The helical site on this YlbF family regulator from Eubacteriales poses a mixed chemical problem: greasy side chains lie among glutamates, glutamines and basic residues, so a binder must cover nonpolar surface while finding partners for the polar groups it buries. The binder here is a 126-residue nanobody. All structures and binding outcomes below are computed, and none is measured.

Target sequence: MSALDKAFEMCIELGKIVAQTEEYKRFKESEYKLLHDEEARSLIENLQVLQMENQKKKLAGLEPTKEEEDKLKDMEKLALQNPLVKVSHYSNTKFHELMKTISSKIKEGITSCEK

Starting nanobody: EVQLVESGGGLVQAGDSLRLSCTASGRIPSGRSVAWFRQAPGKEREFVSVIAWGTRPTDYADSVRGRFSISADSAKNTVYLQMNSLKPEDTAVYYCAVLSPAAYFGRPSEDYVDHWGQGTQVTVSS

A model of the two together, with the target as the first chain:
Amino acid sequence: MSALDKAFEMCIELGKIVAQTEEYKRFKESEYKLLHDEEARSLIENLQVLQMENQKKKLAGLEPTKEEEDKLKDMEKLALQNPLVKVSHYSNTKFHELMKTISSKIKEGITSCEK
Amino acid sequence: EVQLVESGGGLVQAGDSLRLSCTASGRIPSGRSVAWFRQAPGKEREFVSVIAWGTRPTDYADSVRGRFSISADSAKNTVYLQMNSLKPEDTAVYYCAVLSPAAYFGRPSEDYVDHWGQGTQVTVSS
Repeated sequence: MSALDKAFEMCIELGKIVAQTEEYKRFKESEYKLLHDEEARSLIENLQVLQMENQKKKLAGLEPTKEEEDKLKDMEKLALQNPLVKVSHYSNTKFHELMKTISSKIKEGITSCEK
Repeated sequence: EVQLVESGGGLVQAGDSLRLSCTASGRIPSGRSVAWFRQAPGKEREFVSVIAWGTRPTDYADSVRGRFSISADSAKNTVYLQMNSLKPEDTAVYYCAVLSPAAYFGRPSEDYVDHWGQGTQVTVSS
């Protein structure tokens, strides 16, 4: 078995362990609850529309007006007052941080062999 | 729970068209978006296009705007990427992705990807 084959096998096993973490479980559960709640899902859908409308303007060589930017910020603030949106945002951030830490640990292992 | 399978890649010449498909194993909730990313050899994976599943607004990277078109068929659980006027710089592995609902707090990026497809190779020769 090549060193590369072994590394891929270890990455798959690492992924299985990550799937058992509280960070992953909270992340997946919070998304499920958000998407199955009509009010929370509607808030997300409204934000998606506003974000994509603002991005279309920028790519057409226009800037969103201050009023348009303020409307998006206000909608983001309103959405984060919803408990399911708030928990989902937080849980996603925590899981992303976990994956970034795992990547850092892999780099640490590589670097340890250079000394 | 959601598995994604891309298809439609291949070898074409500059100026040709290709249509990529991405089929999901289960129903995509309306609060999610589906995106295409691509990764050229030696480069980081980059955003190509996105469609909000329930409401259908779309967005595109500058490099593909006007040439690529994203669409969805909810009955088939499928998203399409129509790629016209292909250029050699479009050569990449194209990945389908389902985005987190948290993606509404930023421009679509791989930080918000919940599920990746396996990828399909597109090669554009000059």

Numbering runs sequentially along each chain, without an antibody scheme. At the start, the nanobody's CDR1 meets target E31, L35, R41, E45 and Q48, CDR2 lies around target M52, and CDR3 spans from target E31 to H96. Each candidate makes several swaps in the parent, meaning the best nanobody so far.

## Candidate 1: three CDR3 positions

For Y104G+D111E+D114N, predicted binding improves relative to the parent. Binder D114 sits close to the like charge of target E31, whereas neutral N114 hydrogen bonds to E31 and rests against target F27, plausibly turning repulsion into attraction. G104 gives up the tyrosine's contact with target I44, and E111 still meets target H96. No swap is isolated, and all three carry forward.

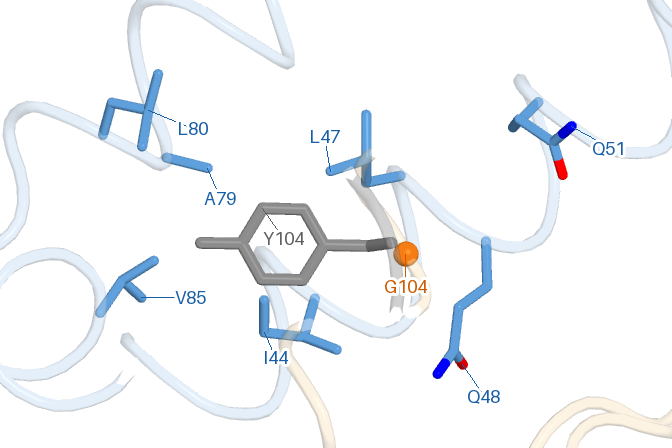
Y104G near target I44, L47, Q48 and Q51, with the old side chain gray, the new one orange and target residues blue. These views use one predicted model apiece and draw its polar contacts as dashes; only those that persist from model to model count as bonds in the text.

## Candidate 2: positions 58 and 107

What is modeled here is T58W+R107K, and it appears to impair binding severely. In the parent, T58 makes a backbone hydrogen bond to target K56, and R107 has no consistent partner. The candidate cannot be placed reliably on the target, so contacts do not explain the loss. The parent stays.

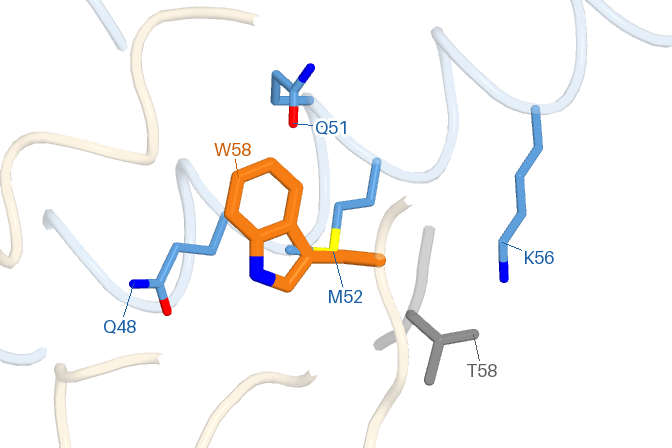
T58W laid onto the parent's pose, beside target Q48, Q51, M52 and K56.

## Candidate 3: positions 100 and 104

S100T+G104F seems to leave predicted affinity about where it is. T100 keeps the hydrogen bond to target E31 and touches target F27, but loses the serine's bond to target N92. F104 lies against target Q48 with a backbone hydrogen bond to Q51, while binder F105 leaves target I44. Gains and losses may cancel, and neither swap is kept.

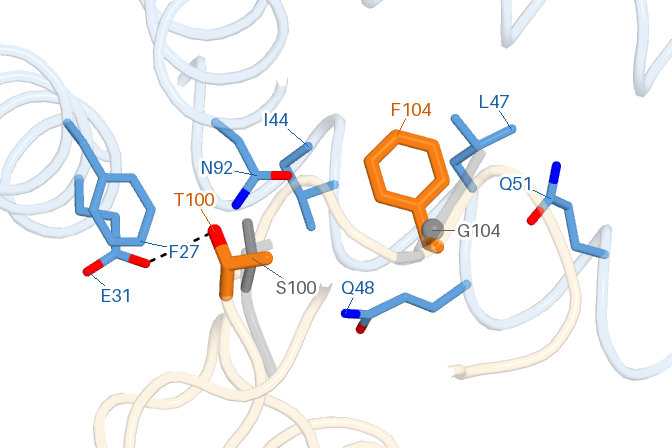
G104F and S100T among target F27, E31, Q48, Q51 and N92.

## Candidate 4: two CDR2 positions

If R56G+T58W is introduced, binding is predicted to improve. W58 trades the backbone bond to target K56 for packing along target Q48, Q51 and M52, a surface that could suit a broad ring. G56 only grazes M52, where the arginine has no stable contact. Binder Y60 gains target Q55, while several contacts lapse, including the bond from binder S30 to target R41.

T58W also appears in candidate 2, which suggests that R107K is harmful there, or that the tryptophan needs glycine at 56. R56G and T58W join the parent.

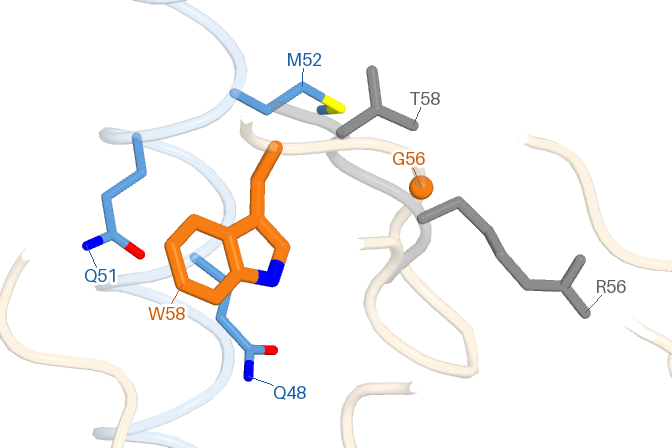
T58W and R56G by target Q48, Q51 and M52, with the old binder laid onto the new pose.

## Candidate 5: two lysines

The R32K+E111K change seems to hurt predicted binding badly, and no credible complex emerges. Binder R32 forms a salt bridge with target E31 and leans on L35, while E111 contacts target H96. Lysine may reproduce the arginine's geometry poorly, or the charge reversal at 111 may be responsible. The parent stands.

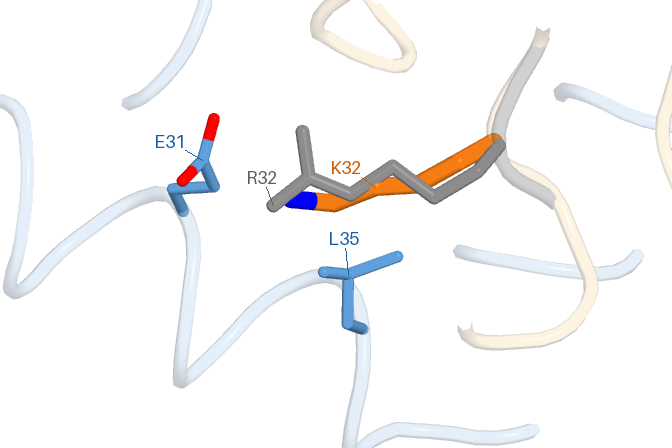
R32K laid onto the parent's pose, next to target E31 and L35.

## Candidate 6: positions 104 and 111

As a result of G104N+E111D, a large amount of predicted affinity is gained. In this parent, G104 offers only a backbone hydrogen bond to target Q51. N104 keeps it, adds hydrogen bonds to target Q48 and Q51, and packs against L47 and Q48. An amide both donates and accepts, which probably suits these glutamines.

D111 restores the starting residue and only brushes target H96. Elsewhere, binder T55 gains a hydrogen bond to target Q48 as binder S33 loses one. The asparagine is the likelier contributor, though it is not tested alone. Both swaps carry forward.

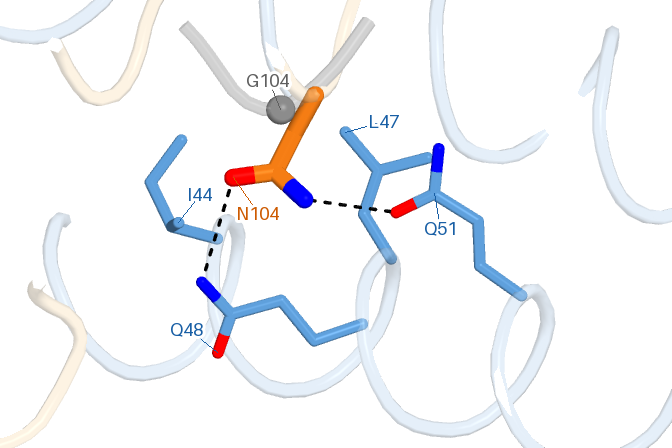
G104N beside target I44, L47, Q48 and Q51.

## Candidate 7: positions 31 and 100

For G31M+S100F, computed binding is far weaker than the parent's. M31 adds packing against target L34, L35, R41 and I44, and F100 meets target H89 and N92. However, the serine's hydrogen bonds to target E31 and N92 vanish, as does the bond from binder N104 to target Q48. Extra nonpolar contact apparently fails to repay those losses. Neither swap is kept.

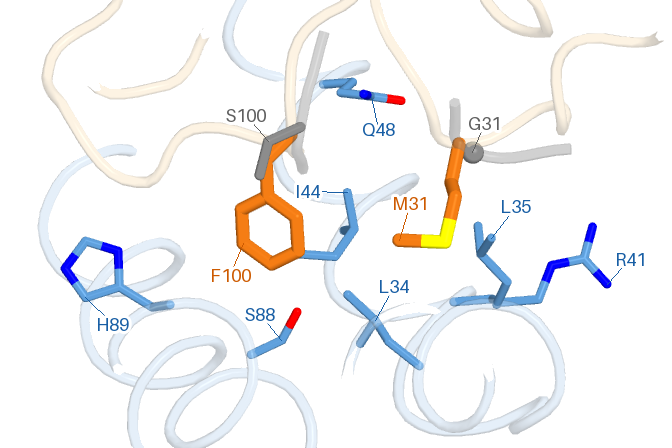
G31M and S100F with target L34, L35, R41, I44 and H89.

## Candidate 8: within CDR3

Modeled next is S100L+P101S+F105Y, which appears to impair binding greatly and yields no dependable pose. Leucine cannot make the serine's side-chain hydrogen bonds, and the proline ring against target E31, L34 and L35 is gone. In the parent, F105 occupies a largely nonpolar pocket of target I44, L47, E76, A79, L80, V85 and H89, where a hydroxyl could be costly to bury. Any of the three may be responsible, and the parent stays.

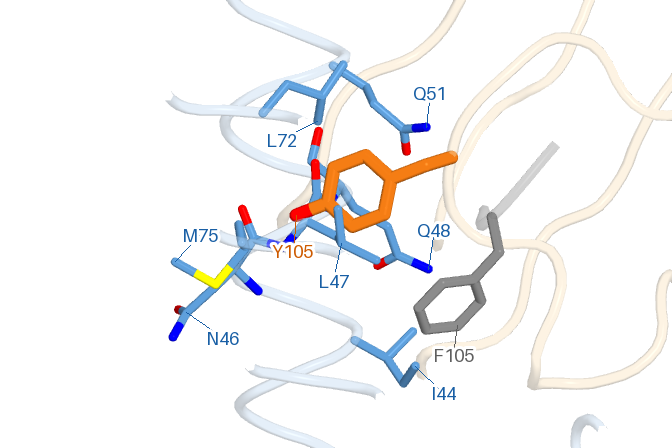
F105Y laid onto the parent's pose, near target I44, L47, Q51, L72 and M75.

## Candidate 9: positions 33 and 104

S33H+N104L seems to diminish predicted affinity sharply, leaving the binding mode unresolved. Leucine is close to asparagine in size, but its side chain cannot hydrogen bond to target Q48 and Q51. Histidine may also crowd Q48, which binder S33 only skims. Both swaps are dropped.

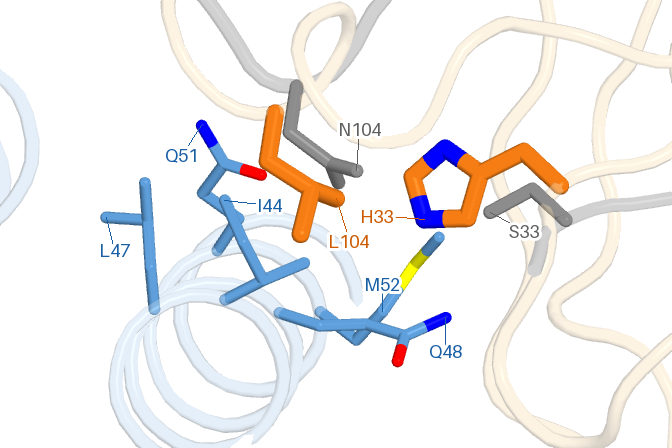
N104L and S33H around target L47, Q48, Q51 and M52.

## Candidate 10: positions 32 and 59

If R32F+D59S is introduced, binding is expected to weaken. F32 still covers target L35 and touches E31, but the salt bridge is gone, and binder S100 and P101 also lose their contacts with E31. Binder position 59 scarcely reaches target Q55 with either residue, so the disrupted network around E31 is the likelier cause. The parent is retained.

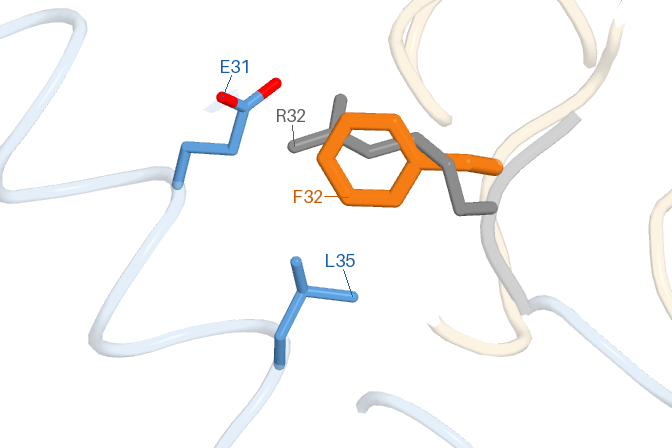
R32F against target E31 and L35.

## Candidate 11: positions 58, 104 and 114

The W58T+N104F+N114H change seems to hurt a great deal in the prediction, with no trustworthy placement. It removes the ring on target Q51 and M52, the amide serving target Q48 and Q51, and the amide bonded to target E31. Phenylalanine at 104 appears tolerated in candidate 3, but there it replaces glycine and sacrifices no side-chain bonds. Nothing carries forward.

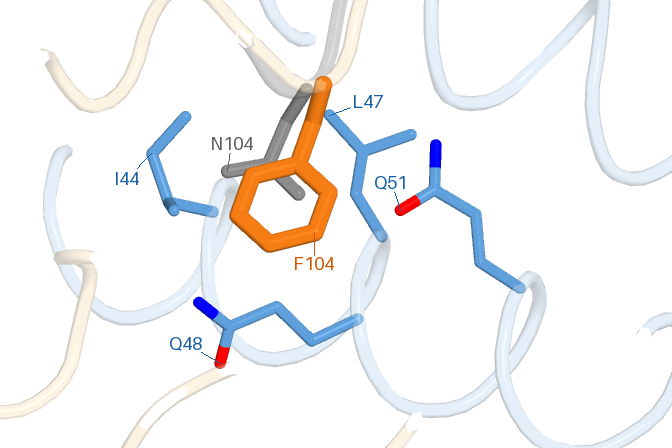
N104F beside target I44, L47, Q48 and Q51.

## Candidate 12: positions 111 and 114

As a result of D111N+N114D, much predicted affinity is lost, and the complex is poorly defined. Net charge is unchanged, but an acid moves from the fringe of target H96 to the position facing target E31. Renewed repulsion is a reasonable inference, consistent with candidate 1. The parent stays.

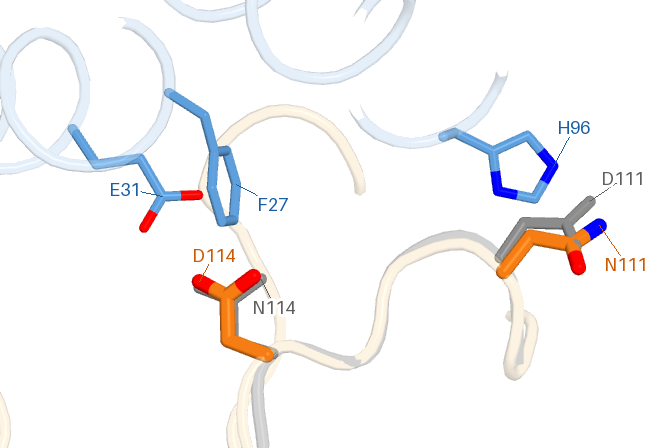
N114D and D111N laid onto the parent's pose, with target F27, E31 and H96.

## Candidate 13: one swap per loop

For S30D+W58Q+P101M, predicted binding falls far below the parent's, and no reliable pose is found. Binder S30 hydrogen bonds to target E45, which an aspartate could repel. Glutamine offers target M52 less surface than tryptophan, and methionine gives up the proline's backbone restraint. These effects cannot be separated, and all three swaps are discarded.

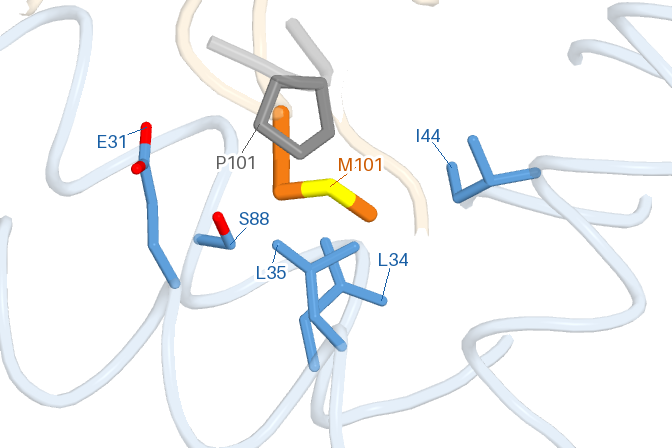
P101M laid onto the parent's pose, near target E31, L34, L35 and I44.

## Candidate 14: positions 32 and 58

The modeled pair is R32Y+W58T, and it appears to impair binding heavily, with no settled arrangement on the target. Tyrosine cannot form the salt bridge to target E31, and threonine is unlikely to cover target Q51 and M52 as the indole does. Losing both may explain a steeper fall than in candidate 10. The parent stands.

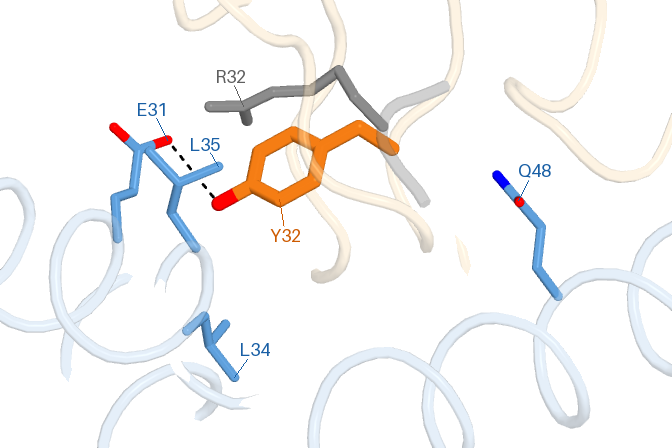
R32Y among target E31, L34, L35 and Q48.

## Candidate 15: positions 104, 105 and 111

N104Y+F105L+D111H seems to diminish computed affinity greatly. Y104 packs against target I44, L47 and Q48 and still hydrogen bonds to Q48, but loses the bonds to Q51. L105 reaches only target L80, V85 and H89, suggesting an underfilled pocket. H111 rests on target H96, while CDR1 loses its hydrogen bonds to target E45 and Q48. New bonds to target Q55 and H89 apparently do not compensate, and the parent stays.

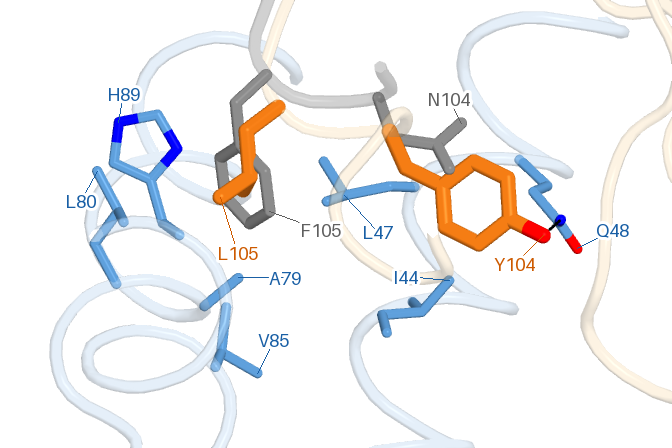
F105L and N104Y with target I44, L47, Q48, L80, V85 and H89.

## Candidate 16: positions 31, 56 and 104

If G31K+G56F+N104S is introduced, binding is predicted to weaken drastically, without a dependable structure. Binder G31 makes a backbone hydrogen bond to target Q48, and G56 lies near target M52. Large side chains may distort either loop, and serine may be too short to link target Q48 and Q51. None is kept.

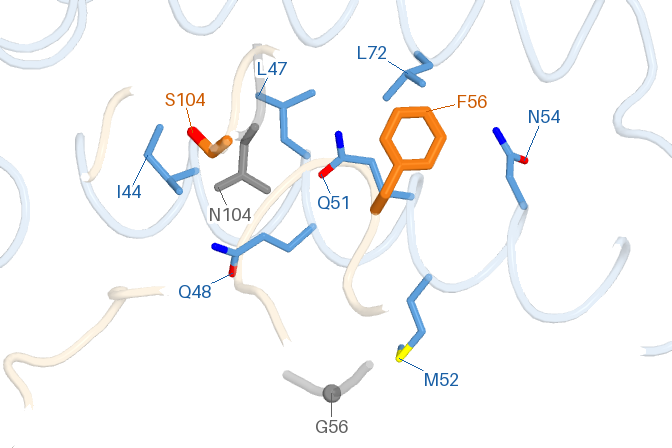
N104S and G56F laid onto the parent's pose, by target L47, Q48, Q51 and M52.

## Candidate 17: positions 58, 101 and 111

The W58T+P101L+D111F change seems to hurt predicted binding severely, and the pose is again uncertain. It removes the tryptophan from target Q51 and M52 and the proline from target E31, L34 and L35, and puts an aromatic ring near target H96. Every candidate that replaces W58 or P101 fares poorly, though always with other swaps present. The parent is unchanged.

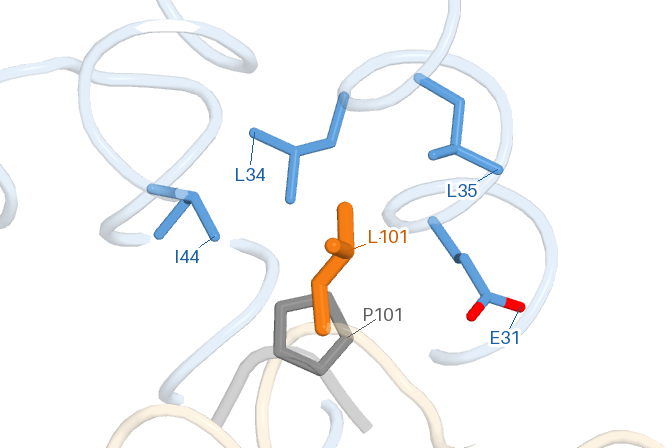
P101L beside target E31, L34, L35 and I44.

## What this target wants

The best design is candidate 6, predicted to bind far better than the start. Its net swaps are R56G+T58W+Y104N+D114N, and its interface is modeled with confidence.

Final nanobody: EVQLVESGGGLVQAGDSLRLSCTASGRIPSGRSVAWFRQAPGKEREFVSVIAWGTGPWDYADSVRGRFSISADSAKNTVYLQMNSLKPEDTAVYYCAVLSPAANFGRPSEDYVNHWGQGTQVTVSS

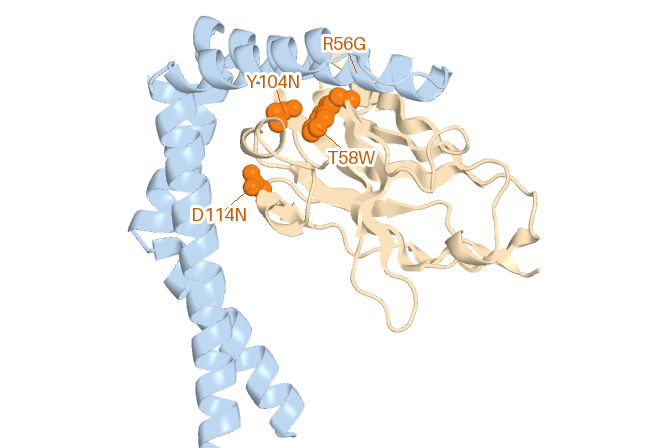
The whole final complex, with the target pale blue, the binder pale orange and side chains that differ from the start as orange spheres.

The predictions favor surrounding target E31 with complementary partners: arginine at binder 32 for a salt bridge, a small hydroxyl at 100 and a neutral amide at 114. For target Q48 and Q51 they favor asparagine at binder 104, supported by binder T55 and the G31 backbone.

Packing is favored at specific places: binder F105 in the pocket around target L47, L80 and V85, binder P101 on target L34 and L35, and binder W58, accompanied by G56, across target Q51 and M52.

The predictions argue against acids facing target E31 or E45, against replacing those packing residues, and against trading hydrogen bonds or the salt bridge for nonpolar bulk at binder 32, 100 or 104. Because every candidate combines swaps, each single-position preference remains an inference.